# Editing an antibody against a HEAT repeat protein

The surface this antibody covers is a patch of helices and connecting loops, rich in acidic side chains with a few hydrophobic ones among them. It belongs to a HEAT repeat domain-containing protein from an unclassified Pseudanabaena.

Target sequence: MNYSETLLKLCILGLKGDDPVVQQSAISNLGQLANTPYADSALEIILEVANSKKVTVRVQVASALRNFEDPRVESALVKLRNDSDYRVVAATLEWLT

Starting antibody Fv: VH: QVQLVQSGAEVKKPGSSVKVSCKASGGTFGNPYVSWVRQAPGQGLEWMGWIDTRVGYTNYAQKFQGRVIITADESSNTAYMELNSLKSEDTAVYYCAKGGPYTTSSGRIRYDNYFEIWGQGTMVTVSS VL: DIVLTQTPLSLPVSLGDQASISCRSSQSLLNSNGDTYLHWYLQKPGQSPKLLIYKASNRASGVPDRFSGSGSGTDFTLKISRVEAEDLGVYFCSQAGESRRTTFGAGTKLELK

Predicted structure:
Amino acid sequence: MNYSETLLKLCILGLKGDDPVVQQSAISNLGQLANTPYADSALEIILEVANSKKVTVRVQVASALRNFEDPRVESALVKLRNDSDYRVVAATLEWLT
Amino acid sequence: QVQLVQSGAEVKKPGSSVKVSCKASGGTFGNPYVSWVRQAPGQGLEWMGWIDTRVGYTNYAQKFQGRVIITADESSNTAYMELNSLKSEDTAVYYCAKGGPYTTSSGRIRYDNYFEIWGQGTMVTVSS
Amino acid sequence: DIVLTQTPLSLPVSLGDQASISCRSSQSLLNSNGDTYLHWYLQKPGQSPKLLIYKASNRASGVPDRFSGSGSGTDFTLKISRVEAEDLGVYFCSQAGESRRTTFGAGTKLELK
């Protein structure tokens, strides 16, 4: 088991919990996998939590998405740009491209 | 070319469980996403869920949430679907299916969402 | 959840006829990069489903050119220019979009009159 696979499994475990700090850290670490063979799997998990009730999680999702080159990123960013919480919307504006 | 080979037909009583296997063979081709789809006699296709076989991450259709368990053994290149609390309505052919990988222009590997490769199907009959 | 509505559910034909099958999606299947996540499968009696058309209009490997897919947004069509006996069976449209959560249409049975 290599480093990227181990990190992905740890992120999955962290997201199963209810601690928003652990969840934010997991999403940030999933974003670090964007340039690995595990990028598609990491993005799948990020997109699964994009609808979280926790604003802090949705903010972290918006931030992590910028690391990925995938057609699903733009679709997810469109939804997040229309988020009811200004902090989520602000996070998407860092994309500027 | 990768082939998906499933375990044999099963006859089960109501209230029991079934576990169907799906083994990938014939190459090193590795889309890690394996989906399970079922079809009751004379009925349409019904997606049950998928697993990322490298890491064990799963996604289930709402209808099966709580009754289906999809697992994988990466070392044997085999996925499993277990369906619990069987009812007569669960009588169906169960398929595993997967798409292929593709490489983006920047060299990244992505995986198709349509099913290019299907297992032969496993008939599960639930009767008294 | 994305619902796919196929019409007709049964399509009786004579060999050599042109056949046309419709699939309507409850939501647009077009993403921002121009890909459309609508696919078609054929299931012949006693067989597993087989991919015919992917991403609305692309024929899978080995699929004859008498099969064509078209449409965009929410309305899609599969056409068979000249039906042959080997084309008989049930046709399913399918989507899996960005979420990888697949749904299928109810199927269209192509059968002899």

Antibody residues are marked HC (heavy chain) or LC (light chain), and unmarked residues are the target's. Numbering is sequential along each chain and follows no antibody scheme. All structures and binding effects here are model predictions, so experiments might show something different. Each mutant is built on and compared with the baseline, the best design so far.

## HC R110Y

HC Arg110, in CDR-H3, lies against Asp40, hydrogen-bonds to the Glu69 backbone and forms a salt bridge with Asp70. The prediction for tyrosine: a far better binder, and the new baseline.

The ring rests on Ala39, Asp40, Glu69 and Asp70, while HC Tyr102 gains a hydrogen bond to Asp70 and HC Thr104 meets Glu69. Broader packing and better-seated neighbours probably outweigh the lost charge pair.

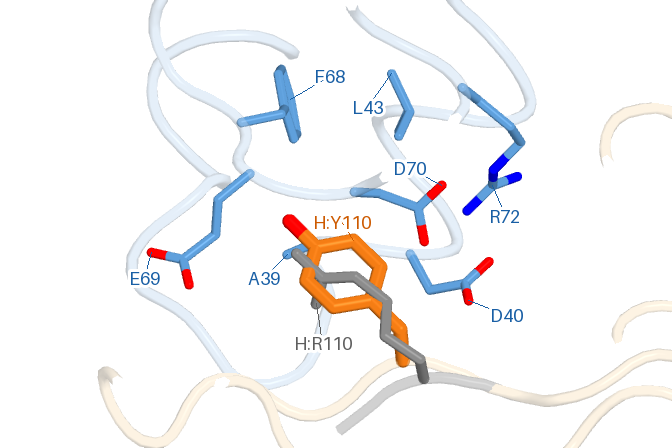
HC R110Y, with the old side chain gray, the new one orange, and target residues including Ala39, Asp40, Glu69 and Asp70 blue. The close-ups each come from a single predicted structure, whose polar contacts are dashed; the discussion ignores those that don't recur across predictions.

## HC S106G and LC S32D/N33V

HC Ser106 hydrogen-bonds to Glu69, LC Ser32 touches Glu74, and LC Asn33 touches Pro71. The model estimates that these edits diminish binding, so the baseline stays.

The glycine holds Glu69 through its backbone, the aspartate reaches Val78, and the valine shifts to Glu74. Extra negative charge near an acidic surface may hurt, though the effects cannot be separated.

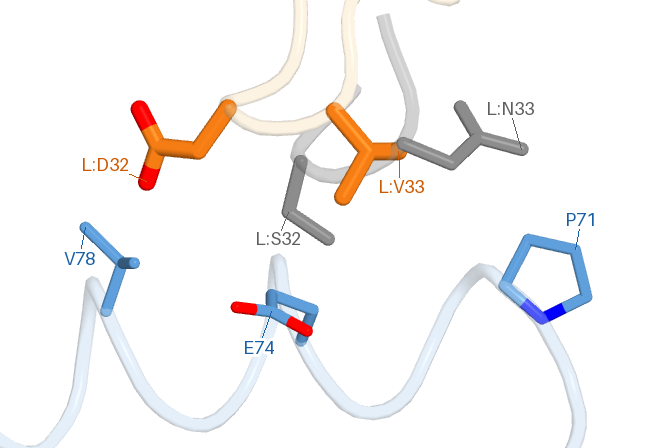
LC S32D/N33V near Pro71, Glu74 and Val78, with the old binder laid onto the new pose.

## HC Y33F and LC N31L

HC Tyr33 touches and hydrogen-bonds to Asp40, while LC Asn31 only grazes Pro71. The modelled complex suggests tighter binding, and both edits are carried forward.

The phenylalanine gives up the hydrogen bond but contacts Asp40 and Glu44. The leucine settles on Pro71, a plausible match between nonpolar surfaces. Either edit could supply the gain.

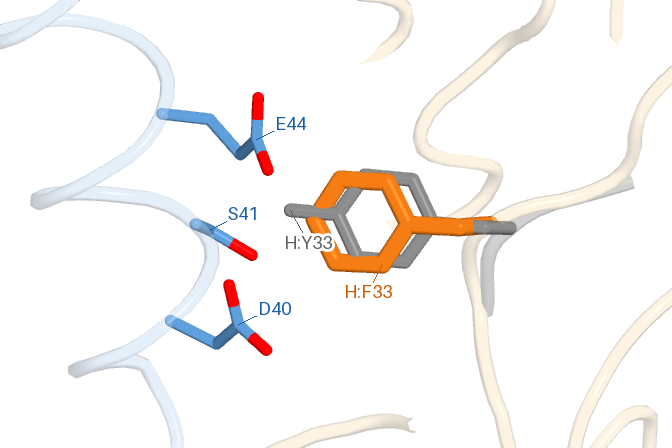
HC Y33F beside Asp40, Ser41 and Glu44.

## LC R100E

LC Arg100, in CDR-L3, forms salt bridges with Asp40 and Glu44 despite sitting near Arg72. In silico, affinity declines steeply, and the edit is dropped.

The model cannot place this mutant reliably, so its contacts are unknown. Repulsion between the glutamate and the two acids is a likely cause.

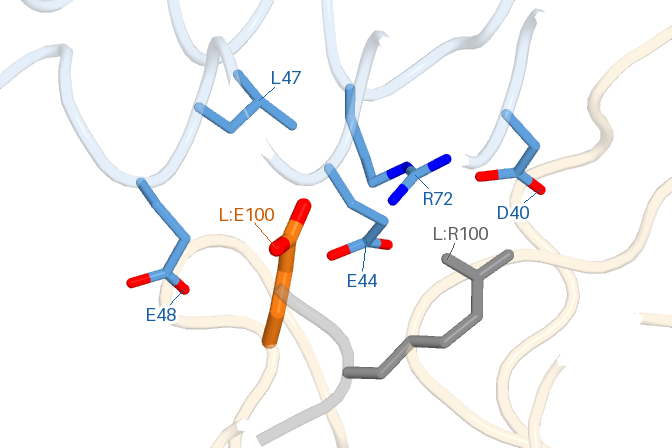
LC R100E laid onto the earlier design's pose, near Asp40, Glu44 and Arg72.

## HC S106R/Y110F and LC N33D

HC Ser106 bonds to Glu69, and LC Asn33 touches Pro71. HC Tyr110 covers Ala39, Asp40 and Asp70 and, in this baseline, bonds to the Glu69 backbone. The model says the interface weakens greatly, so the baseline stands.

The aspartate keeps Pro71, but the arginine and phenylalanine only brush the target, and HC Tyr102 and HC Thr104 lose their hydrogen bonds. CDR-H3 appears to lose its seating.

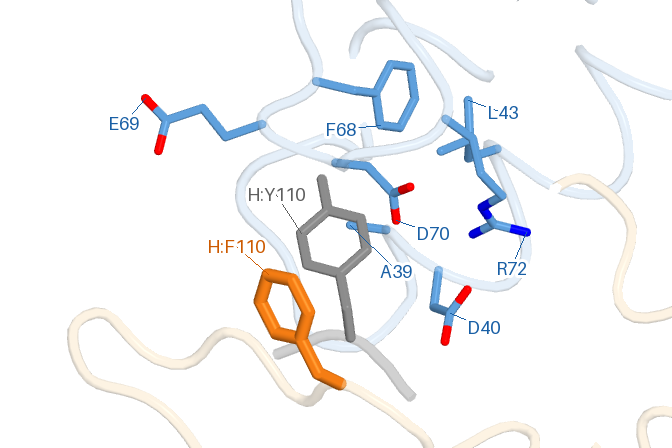
HC Y110F among Ala39, Asp40, Glu69 and Asp70.

## LC E98Q

LC Glu98, in CDR-L3, makes a salt bridge with Lys79 and hydrogen bonds with Arg72 and the Ala76 backbone. The prediction for glutamine: a better binder, which becomes the baseline.

The new side chain simply rests on Ser75, so the contacts do not explain the gain. Shedding a negative charge may suit this acidic site.

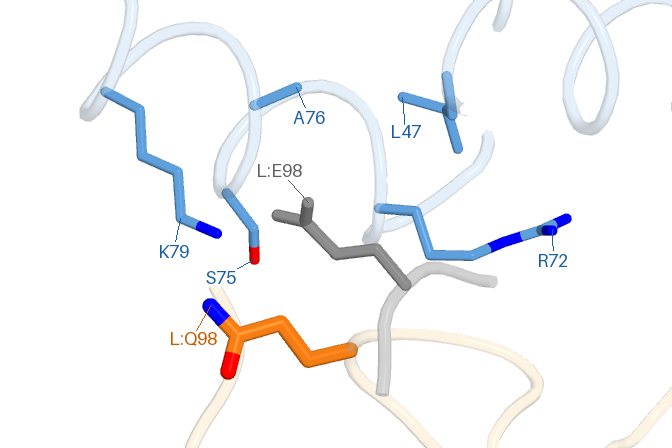
LC E98Q near Arg72, Ser75, Ala76 and Lys79.

## HC Y111N

HC Tyr111, in CDR-H3, leans on Asp40 and also bonds to it through its own backbone. The model estimates sharply diminished binding, and the tyrosine stays.

Asparagine keeps the backbone bond but loses the packing, and HC Phe33 leaves Asp40 and Glu44. The large ring probably supports this whole region.

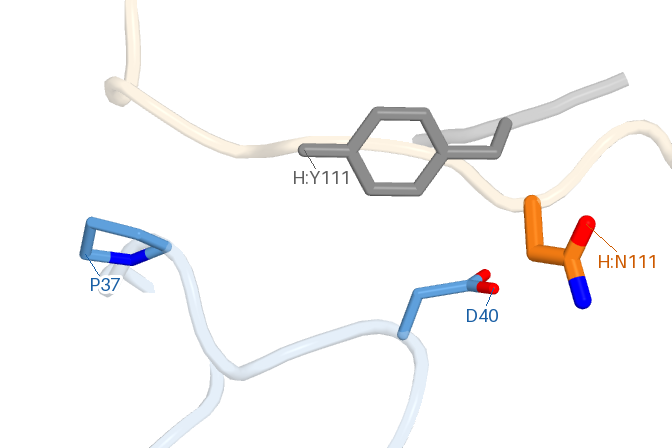
HC Y111N beside Pro37 and Asp40.

## HC F33Y/R54M/S106R

HC Phe33 contacts Asp40 and Glu44, and HC Ser106 bonds to Glu69. HC Arg54 lies on Tyr38 and bonds to Ser41 and the Pro37 backbone. The modelled complex suggests looser binding, so none of the edits is kept.

The tyrosine regains its Asp40 bond, but the methionine and the new arginine merely touch Tyr38 and Glu69, respectively. The hydrogen bonds lost at those two positions may account for the decline.

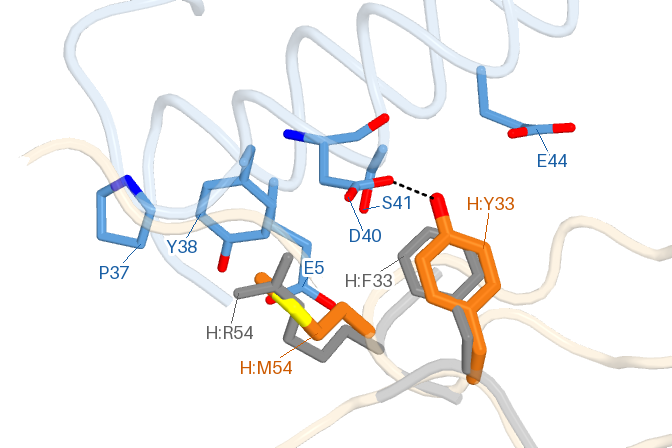
HC F33Y/R54M near Pro37, Tyr38, Asp40 and Ser41.

## HC F33Q/R108Y/Y110R

HC Phe33 and HC Tyr110 both press on Asp40, while HC Arg108 touches Glu69 and bonds to Asn35 and the Asn67 backbone. Computed affinity falls far below the baseline's, and the mutant is set aside.

The glutamine bonds to Ser41, the new tyrosine meets Asn35, and the new arginine pairs with Asp40. However, HC Tyr102 releases Asp70 and LC Arg100 loses its Glu44 salt bridge, which may cost more than the new contacts return.

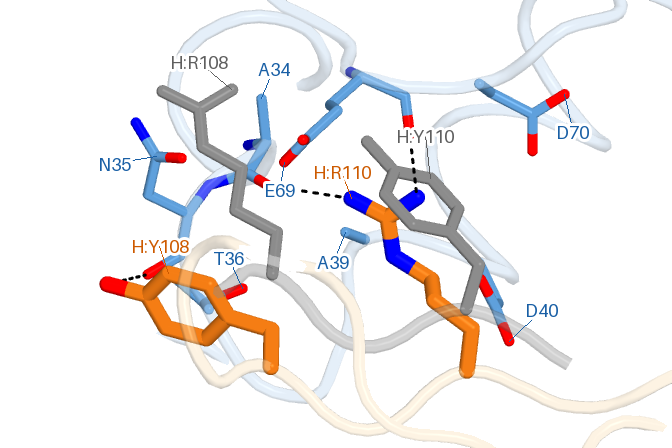
HC R108Y/Y110R near Asn35, Asp40, Glu69 and Asp70.

## HC V55I/N59S/Y110R

HC Val55 touches Glu5 and Leu8, HC Asn59 bonds to Glu48, and HC Tyr110 spans Asp40 and Asp70. The model says the interface stays about as strong, and the baseline is retained.

The isoleucine adds Lys9, the serine keeps Glu48, and the arginine pairs with Asp40 and Asp70. HC Tyr102 and HC Thr104 lose their bonds. Since tyrosine alone is predicted to beat arginine here, the other edits may be compensating.

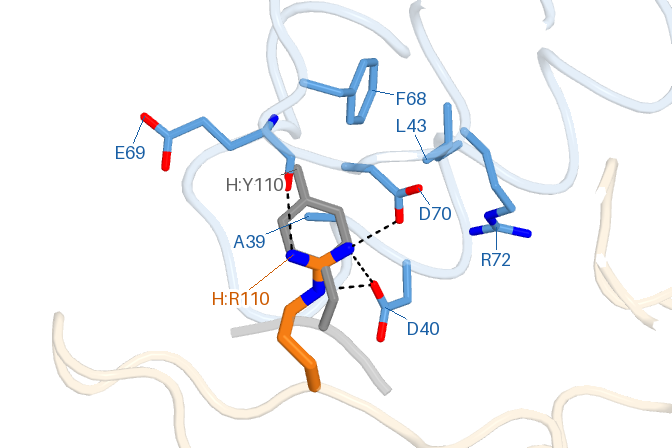
HC Y110R among Ala39, Asp40, Glu69 and Asp70.

## HC F33Y/Y110F

These edits add a hydroxyl to HC Phe33, over Asp40 and Glu44, and remove one from HC Tyr110, which bonds to the Glu69 backbone. The prediction: a far worse binder, not carried forward.

HC Tyr33 bonds to Asp40, while HC Phe110 keeps Ala39 and Asp40 but loses Glu69 and Asp70. Nearby CDR-H3 hydrogen bonds also disappear. The removed hydroxyl may anchor the loop, although no mutant isolates it.

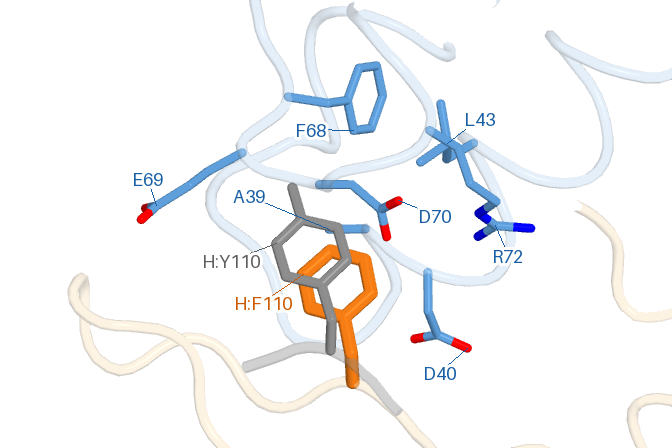
HC Y110F beside Ala39, Asp40, Glu69 and Asp70.

## HC W50N

HC Trp50, in CDR-H2, lies against Glu44. The model estimates greatly diminished binding, so the tryptophan remains.

Asparagine scarcely reaches Glu44, and HC Asn59 loses its bond to Glu48. The small side chain probably leaves a gap.

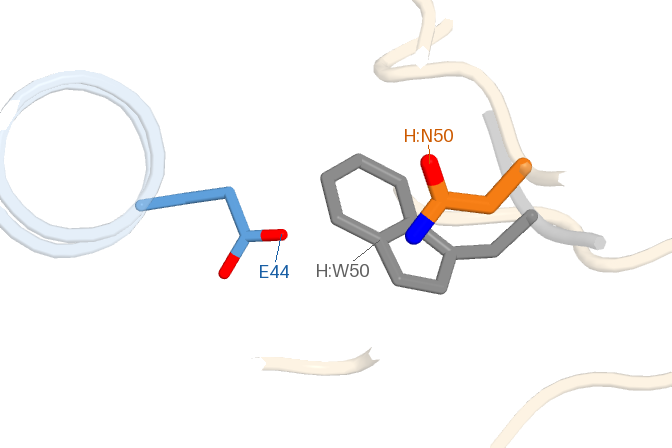
HC W50N beside Glu44.

## HC F33Y/P101A and LC G97L

HC Phe33 contacts Asp40 and Glu44, HC Pro101 has no consistent target partner, and LC Gly97 grazes Arg72. The modelled complex suggests tighter binding, making this mutant the baseline.

The tyrosine keeps both contacts and adds an Asp40 hydrogen bond, while LC Ser99 gains one to Glu48. Neither the alanine nor the leucine touches the target consistently, so they may act through loop shape. No single edit can be credited.

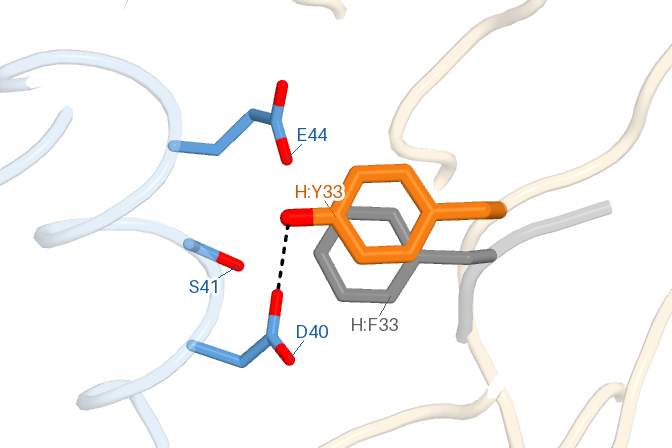
HC F33Y beside Asp40, Ser41 and Glu44.

## HC W50K

HC Trp50 still rests on Glu44. In silico, affinity declines with lysine, and the baseline holds.

The lysine forms a salt bridge with Glu44, but LC Arg100 loses its own with Asp40, and HC Arg54 releases Ser41. Like asparagine, lysine lacks the broad ring that this position seems to favor.

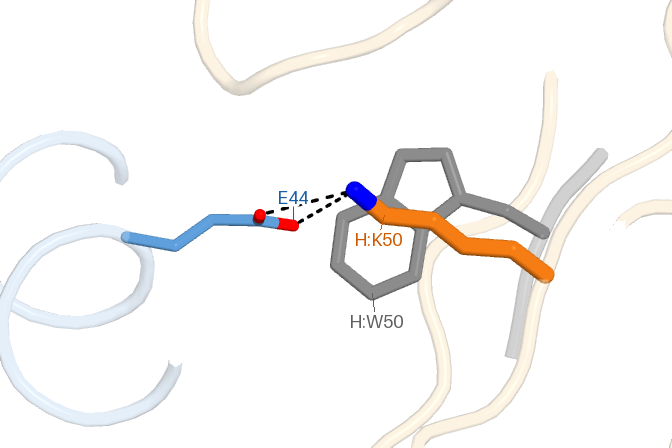
HC W50K beside Glu44.

## HC Y102H

HC Tyr102, in CDR-H3, hydrogen-bonds to Asp70. The model says histidine weakens the interface severely, and the edit is dropped.

The histidine finds no stable target contact, and HC Thr104 and HC Ser106 lose their bonds to Glu69. It is probably too short to tether the loop to Asp70.

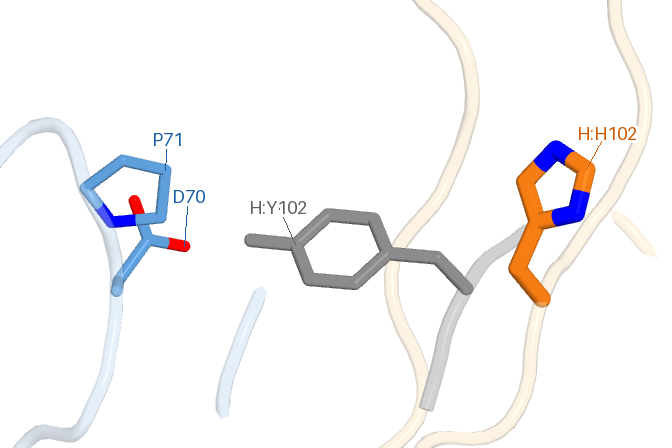
HC Y102H near Asp70 and Pro71.

## HC P101A/R110Y and LC N31L/G97L/E98Q

The best design carries these edits, with HC Tyr33 restored. It is predicted to bind far better than the starting antibody, and the model is confident of its interface.

Final sequence: VH: QVQLVQSGAEVKKPGSSVKVSCKASGGTFGNPYVSWVRQAPGQGLEWMGWIDTRVGYTNYAQKFQGRVIITADESSNTAYMELNSLKSEDTAVYYCAKGGAYTTSSGRIYYDNYFEIWGQGTMVTVSS VL: DIVLTQTPLSLPVSLGDQASISCRSSQSLLLSNGDTYLHWYLQKPGQSPKLLIYKASNRASGVPDRFSGSGSGTDFTLKISRVEAEDLGVYFCSQALQSRRTTFGAGTKLELK

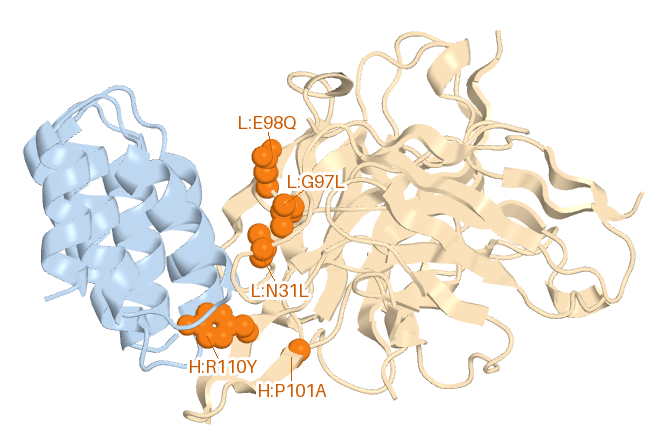
The whole final complex, with the target pale blue, the binder pale orange and side chains that differ from the start as orange spheres.

## What this target wants from a binder

The predictions favor aromatic packing across the acidic patch: HC Trp50 on Glu44, HC Tyr111 on Asp40, and HC Tyr110 between Asp40 and the Glu69–Asp70 loop. They also favor a long hydrogen-bond donor at HC 102 to reach Asp70, and a positive side chain at LC 100 to pair with Asp40 and Glu44. At LC 98, neutral glutamine is preferred to glutamate.

Combined edits give weaker support for a hydroxyl at HC 110, leucine at LC 31 against Pro71, and hydrogen bonding from HC Arg54 and HC Ser106. Either tyrosine or phenylalanine can serve at HC 33.

The predictions argue against shrinking the central rings, adding acidic residues, or disturbing CDR-H3's hold on Glu69 and Asp70. Even on this negative surface, a new salt bridge does not reliably replace a well-seated ring.